The binder covers a patch of β-strands on a DUF5606 domain-containing protein from Bacteroidota. Isoleucine, methionine and proline side chains give this surface a nonpolar character, and it also offers a polar loop, an arginine and a tyrosine.

Target sequence: MLTKILSITGRPGLYKLISTNQNMNIVESLIDGKRIPVYMHEKIVALSDVSMYTNDGDIPLKEVFKKIKEKENSKPVLLNSKSSSKELFSFLIEVLPEYNKESVYASDVKKLISWYNILIEKGIDFETEESKTEENELEEHAENESEL

Starting minibinder, 93 residues: SEFEREAEEFLREFEEQLRRGMDYNQLLVYYYQALHIMEKYFGEGNARRIFSYIIEKLKEALEEVKRKYGEKARPIVEELEEALRRMEEIRDR

A model of the two together, with the target as the first chain:
Amino acid sequence: MLTKILSITGRPGLYKLISTNQNMNIVESLIDGKRIPVYMHEKIVALSDVSMYTNDGDIPLKEVFKKIKEKENSKPVLLNSKSSSKELFSFLIEVLPEYNKESVYASDVKKLISWYNILIEKGIDFETEESKTEENELEEHAENESEL
Amino acid sequence: SEFEREAEEFLREFEEQLRRGMDYNQLLVYYYQALHIMEKYFGEGNARRIFSYIIEKLKEALEEVKRKYGEKARPIVEELEEALRRMEEIRDR
Repeated sequence: MLTKILSITGRPGLYKLISTNQNMNIVESLIDGKRIPVYMHEKIVALSDVSMYTNDGDIPLKEVFKKIKEKENSKPVLLNSKSSSKELFSFLIEVLPEYNKESVYASDVKKLISWYNILIEKGIDFETEESKTEENELEEHAENESEL
Repeated sequence: SEFEREAEEFLREFEEQLRRGMDYNQLLVYYYQALHIMEKYFGEGNARRIFSYIIEKLKEALEEVKRKYGEKARPIVEELEEALRRMEEIRDR
């Protein structure tokens, strides 16, 4: 479920939302497991709210991750921050040929790959859609379409 | 004062959450918020008295978490106890 998986501006990696109140969030790094406070002035985005630009409109990030997982047979992608732009966009073309070339930068592709690899290595499910929504009466996390 | 307003709001929200039920993940957010308040307002008039009251309430909640969750909460309890030591250091500064 990508609704509790966060990207934080200026901080590498992905985070799991642990707890919140009116003033701050406590998050746990998916990379090293450390818990840290994130204050309200920091910019947080839930991965469930992230889309990628295409020539025909935006596609939700979870759909892009599904395409990568299918192409890579559920394995990590072996590209990283040191990969050339040519390698990164050659990969992206195979996954999302309709991506908007004027709006998607190499840094976006690096971020996409890094996030996918973290999610795969940690076993985070991004394919299941409605089973968690169906039981949402007892579980509050399905209630918000977070505006982080 | 702004300090007194923020401390009162913190305590009200914390006590409300205690009445609704508090697990150790929620206790973490209140511990970090208390640290933030204490770092921001150390040196204010009545700070030692107000900080001591906040620390007392956070300690009471920690003991409840220890009783309720036992050894399963041990890593979180250690983190909370370290935060308490930092709070006491700020108060006594």

Binder helix 2 lies across target Ile18, Met24, Ile26 and Pro37, while helix 4 meets target Arg35. Each trial edits the parent, meaning the best binder so far. All structures and outcomes are computed, and experiments might show otherwise.

## Trial 1

The edits are glutamate 13 to aspartate, tyrosine 32 to phenylalanine, histidine 36 to methionine and glutamate 79 to arginine. Glu13 touches target Gln22, Tyr32 covers target Ile26 and Pro37, His36 meets target Tyr39, and Glu79 grazes target Arg35. Predicted affinity falls, and no reliable binding position emerges. Repulsion between the new arginine and target Arg35 may contribute.

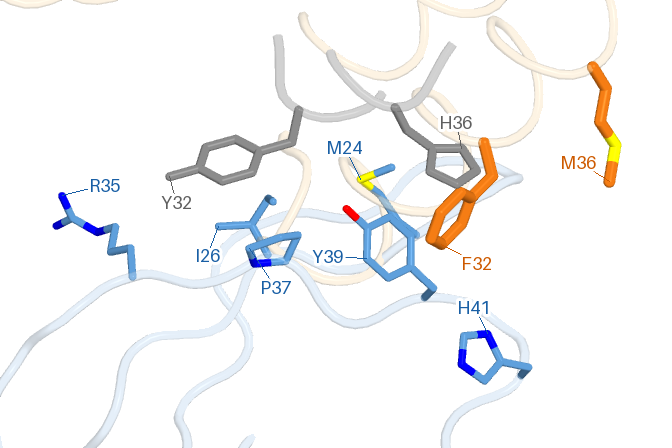
Histidine 36 to methionine and tyrosine 32 to phenylalanine, overlaid on the parent's pose near target Ile26, Pro37 and Tyr39, with old side chains gray, new ones orange and target residues blue. These views use one predicted model apiece and draw its polar contacts as dashes; the text goes by what most predictions agree on, which may be fewer bonds.

## Trial 2

This trial changes glutamine 26 to valine, leucine 28 to phenylalanine, glutamine 33 to phenylalanine and isoleucine 76 to valine. Gln26 brushes target Ser19, Leu28 rests on target Ile26, Gln33 hydrogen-bonds to target Asn21 and Asn23, and Ile76 contacts target Arg35. The variant is inferior by the score, its placement uncertain. One possible cost is that phenylalanine cannot supply Gln33's hydrogen bonds.

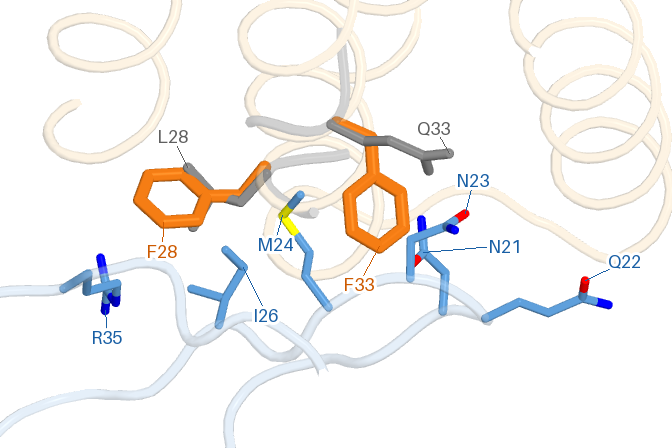
Glutamine 33 and leucine 28 to phenylalanine, overlaid on the parent's pose near target Asn21, Asn23 and Ile26.

## Trial 3

Asparagine 25 to tyrosine joins tyrosine 32 to leucine, glutamine 33 to valine and isoleucine 76 to aspartate. Asn25 lies against target Ile18 and makes a backbone hydrogen bond with target Ser19; the others have the contacts described above. The predicted effect is negative, with no dependable pose. Losing the ring at 32 or the amide at 33 could be responsible.

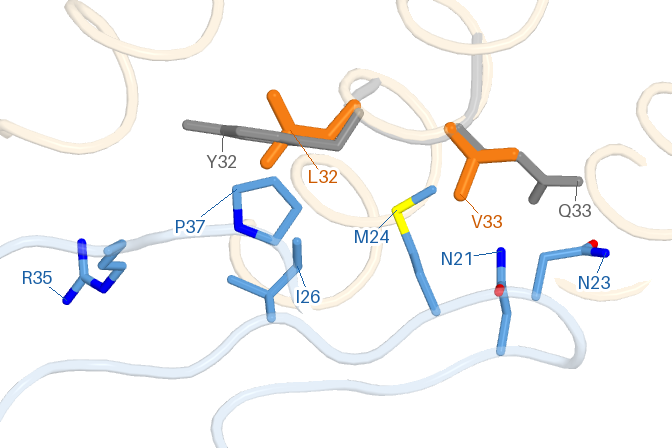
Tyrosine 32 to leucine and glutamine 33 to valine, overlaid on the parent's pose near target Asn21, Ile26 and Pro37.

## Trial 4

The edits are asparagine 25 to tyrosine, valine 29 to proline, tyrosine 32 to tryptophan and glutamate 79 to aspartate. Val29 sits against target Thr20, Asn21, Met24 and Ile26, between binder Asn25 and Tyr32 along helix 2. Glu79 only just reaches target Arg35. Predicted affinity rises sharply, and this variant becomes the parent.

Tyr25 keeps the asparagine's contacts, and Pro29 keeps the valine's except for target Met24. Trp32 now spans target Met24, Ile26 and Pro37, while Asp79 forms a salt bridge with target Arg35. Binder Glu13 and Gln33 lose packing against target Gln22 and Met24, respectively. The broader ring and the charge pair plausibly help, though no edit is isolated.

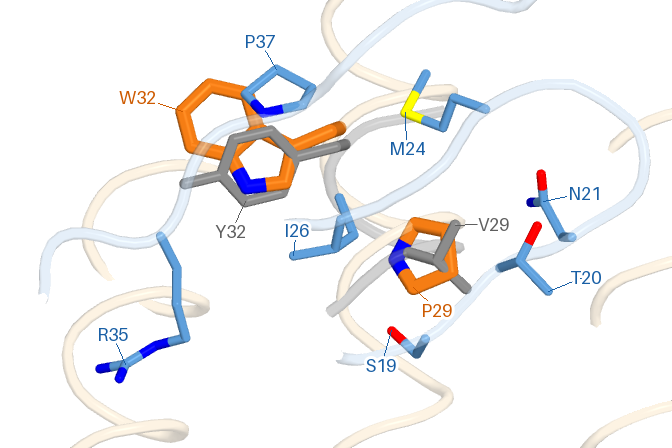
Valine 29 to proline and tyrosine 32 to tryptophan, with target Asn21, Met24, Ile26 and Pro37.

## Trial 5

This variant combines proline 29 to serine, glutamine 33 to leucine, proline 75 to aspartate and aspartate 79 to glutamine. Pro29 and Gln33 both contact target Asn21, while Pro75's backbone and Asp79's carboxylate hold target Arg35. Predicted affinity is much lower, and the pose is unresolved. Giving up nonpolar packing, hydrogen bonds and a salt bridge together probably costs too much.

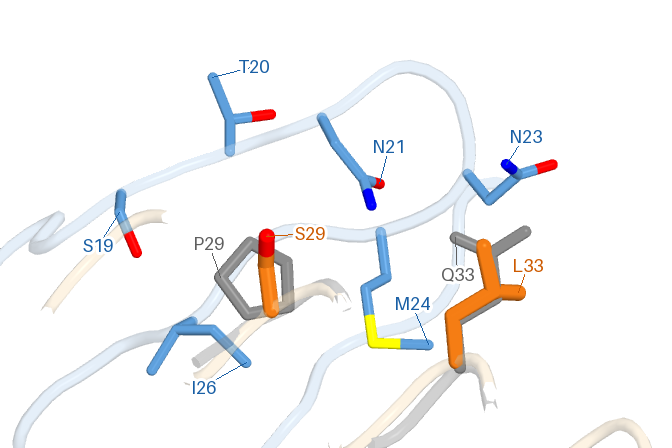
Proline 29 to serine and glutamine 33 to leucine, overlaid on the parent's pose near target Asn21, Asn23 and Ile26.

## Trial 6

The single edit is alanine 83 to leucine, at a helix 4 position without lasting target contact. It is predicted to be beneficial and is carried forward. Leu83 makes no stable contact either, although binder Pro29 now reaches target Met24. Leucine may improve packing within the binder, but the contacts offer no direct explanation.

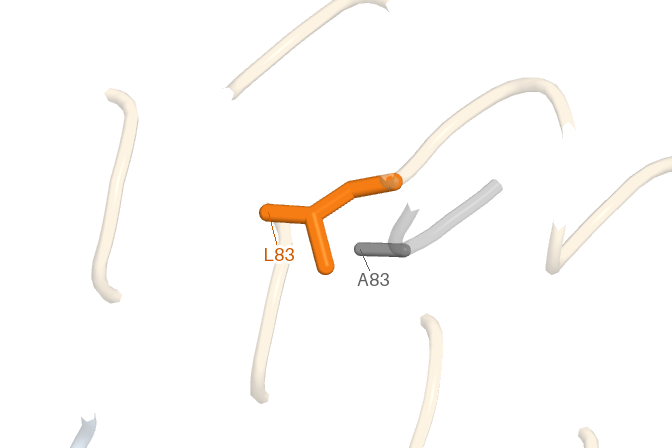
Alanine 83 to leucine, with no target residue near enough to draw.

## Trial 7

Glutamine 33 to asparagine shortens the side chain that hydrogen-bonds to target Asn21 and Asn23. Predicted affinity falls steeply, leaving no trustworthy pose. Because the amide survives and only one methylene goes, reach appears to matter here.

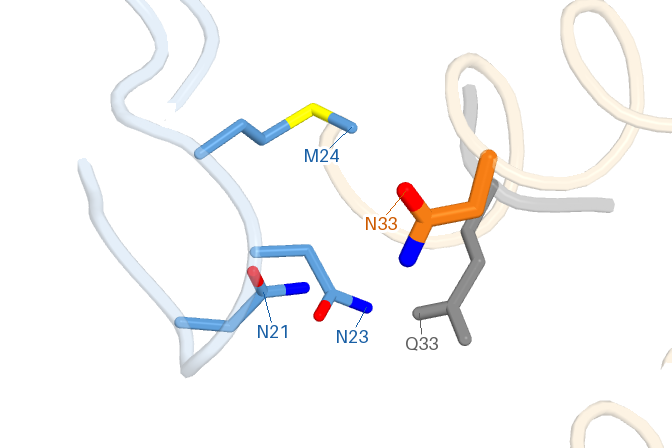
Glutamine 33 to asparagine, with target Asn21, Asn23 and Met24.

## Trial 8

Glutamine 26 to threonine accompanies proline 29 to threonine. Gln26 skims target Ser19, and Pro29 nestles against target Asn21, Met24 and Ile26. The pair is predicted to be strongly deleterious, and the binder cannot be placed reliably. A polar, β-branched side chain may fit poorly where the proline ring sits.

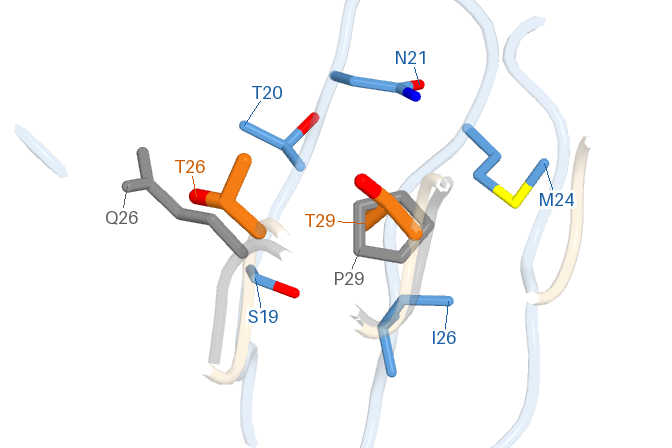
Proline 29 and glutamine 26 to threonine, overlaid on the parent's pose near target Ser19, Met24 and Ile26.

## Trial 9

The edits are glutamate 13 to leucine and tyrosine 30 to aspartate. Glu13 lightly touches target Gln22, and Tyr30 leans on target Asn21. The result is far inferior by the score, with no settled pose. Replacing the ring with a short, charged group may remove support for that asparagine.

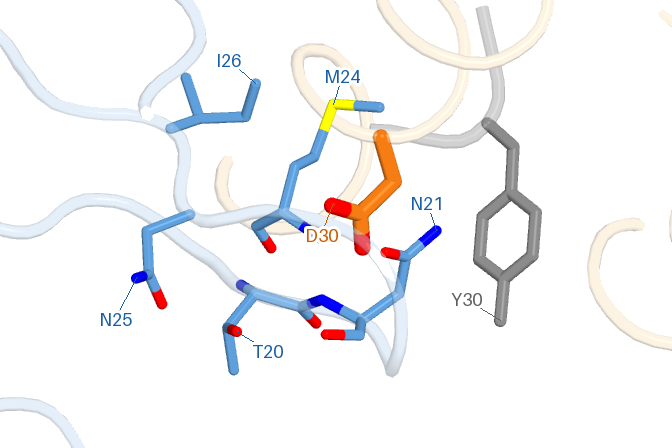
Tyrosine 30 to aspartate, overlaid on the parent's pose near target Thr20, Asn21 and Met24.

## Trial 10

Glutamate 13 to tyrosine and glutamine 26 to tyrosine alter marginal contacts with target Gln22 and Ser19, respectively. The predicted effect is strongly negative, and placement is uncertain. The rings might crowd the interface edge, but such faint original contacts explain little.

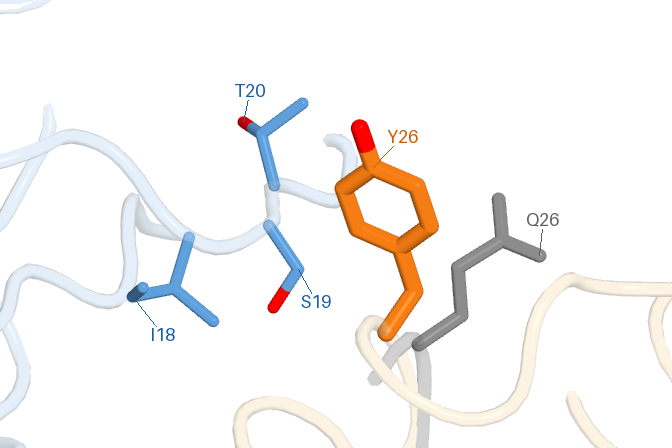
Glutamine 26 to tyrosine, overlaid on the parent's pose near target Ile18, Ser19 and Thr20.

## Trial 11

This trial changes glutamine 17 to alanine, tryptophan 32 to tyrosine, histidine 36 to tyrosine and arginine 74 to lysine. Trp32 covers target Met24, Ile26 and Pro37, and His36 touches and hydrogen-bonds to target Tyr39; the other two lack persistent target contacts. Predicted affinity is lower. In a shifted pose, Tyr32 keeps the tryptophan's partners, but Tyr36 loses target Tyr39. That loss, or the smaller ring at 32, may account for the decline.

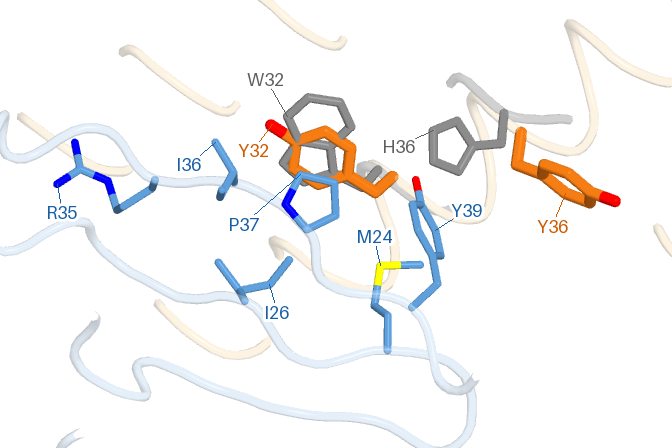
Tryptophan 32 and histidine 36 to tyrosine, with target Met24, Ile26, Pro37 and Tyr39.

## Trial 12

The edits are glutamate 13 to serine, tyrosine 25 to tryptophan, histidine 36 to phenylalanine and isoleucine 76 to tryptophan. The old residues meet target Gln22 (faintly), Ile18, Tyr39 and Arg35, respectively. Predicted affinity falls markedly, with no convincing pose. Phenylalanine cannot keep histidine's hydrogen bond, and the tryptophans may be too bulky.

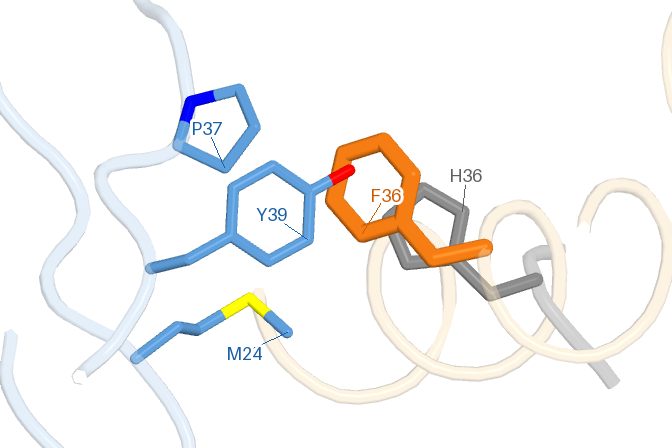
Histidine 36 to phenylalanine, with target Met24, Pro37 and Tyr39.

## Trial 13

Glutamate 4 to alanine comes with tyrosine 25 to aspartate, proline 29 to leucine and tryptophan 32 to tyrosine. Glu4 has no regular target partner, while the others cover the target strands from Ile18 to Pro37. This combination is far inferior by the score, and its pose is undetermined. A charge beside target Ile18, plus reshaped central side chains, likely disrupts nonpolar packing.

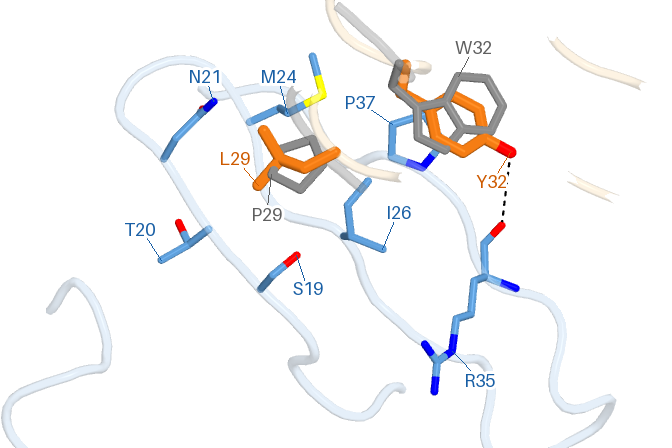
Proline 29 to leucine and tryptophan 32 to tyrosine, with target Met24, Ile26 and Pro37.

## Trial 14

Proline 75 to alanine and aspartate 79 to asparagine change the residues that hold target Arg35 by a backbone hydrogen bond and a salt bridge. Predicted affinity is much lower, without a reliable pose. Asparagine resembles aspartate in size but is neutral, which suggests that the charge matters, although the alanine may contribute.

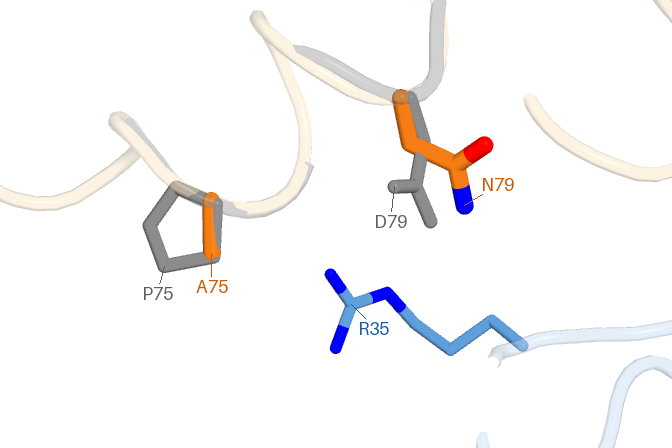
Aspartate 79 to asparagine and proline 75 to alanine, overlaid on the parent's pose near target Arg35.

## Trial 15

The edits are glutamate 13 to aspartate and proline 29 to isoleucine. Glu13 grazes target Gln22, and Pro29 contacts target Asn21, Met24 and Ile26. Together the edits are predicted to be highly deleterious.

Asp13 has no stable contact, while Ile29 additionally reaches target Ser19 and Thr20. However, binder Tyr25 loses its backbone bond to target Ser19, and binder Leu28 and Tyr30 come off target Ile26 and Asn21. The larger side chain seems to gain contacts by wedging its neighbours away.

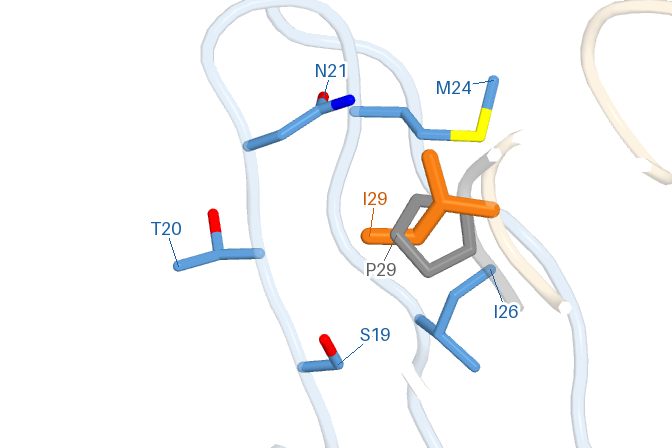
Proline 29 to isoleucine, with target Ser19, Thr20, Asn21, Met24 and Ile26.

## Trial 16

This variant carries glutamate 13 to methionine, glutamine 26 to methionine, tyrosine 30 to phenylalanine and glutamine 33 to arginine. Glu13 and Gln26 brush target Gln22 and Ser19, Tyr30 rests on target Asn21, and Gln33 bonds to target Asn21 and Asn23. The predicted effect is large and negative, with placement unresolved. Arginine may be too long to reproduce glutamine's bonding geometry.

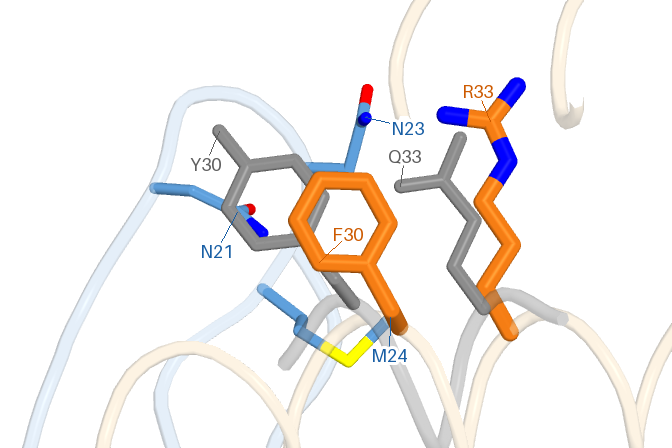
Glutamine 33 to arginine and tyrosine 30 to phenylalanine, with target Asn21, Asn23 and Met24.

## Trial 17

Histidine 36 to aspartate is paired with proline 75 to aspartate. His36 touches and hydrogen-bonds to target Tyr39, and Pro75 makes a backbone bond with target Arg35. Predicted affinity is higher, and both edits are kept.

Asp36 preserves both interactions with target Tyr39, and Asp75 forms a salt bridge with target Arg35. The pose shifts: binder Ile76 leaves that arginine, while binder Met22, Leu27 and Val65 meet target Leu148 at the C-terminus. The added charge pair and tail contacts may both help. Asp75 also appears in trial 5, where the accompanying edits may mask any benefit.

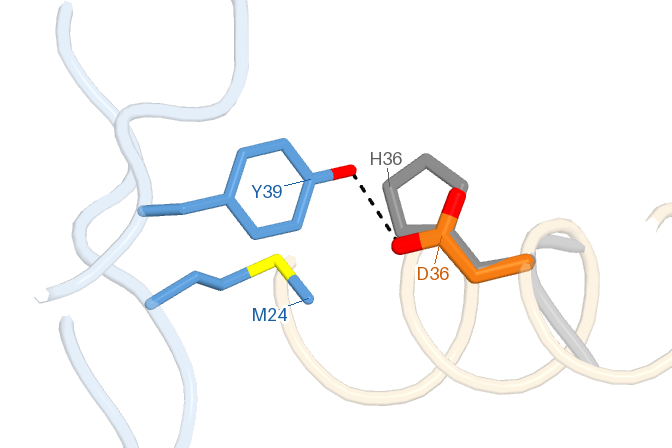
Histidine 36 to aspartate near target Met24 and Tyr39, with the old binder overlaid on the new pose.

## What the predictions favor

The best design comes from trial 17 and is far superior to the start by the score. It carries Tyr25, Pro29, Trp32 and Asp79 from trial 4, Leu83 from trial 6, and the new Asp36 and Asp75.

Final sequence: SEFEREAEEFLREFEEQLRRGMDYYQLLPYYWQALDIMEKYFGEGNARRIFSYIIEKLKEALEEVKRKYGEKARDIVEDLEELLRRMEEIRDR

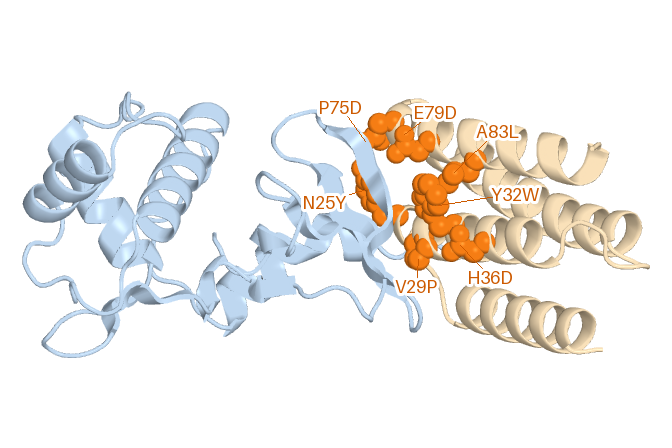
The final complex, with the target pale blue, the binder pale orange and side chains that differ from the start as orange spheres.

Along binder helix 2, the predictions favor a compact proline at 29 and a broad tryptophan at 32 over target Met24 and Ile26, supported by binder Tyr25, Leu28 and Tyr30. They prefer glutamine at 33 to reach target Asn21, and histidine or aspartate at 36 to hydrogen-bond with target Tyr39. On helix 4, they favor aspartates at 75 and 79 against target Arg35, with leucine at 83. The final pose also holds the target's tail, including Leu148 against nonpolar binder side chains, though no edit tests this directly.

The predictions argue against larger or polar residues at binder position 29, replacing Gln33, phenylalanine or tyrosine at 36, and removing the negative charge at 79. Only the preferences at 33 and 83 rest on single edits; the rest are inferred from combinations.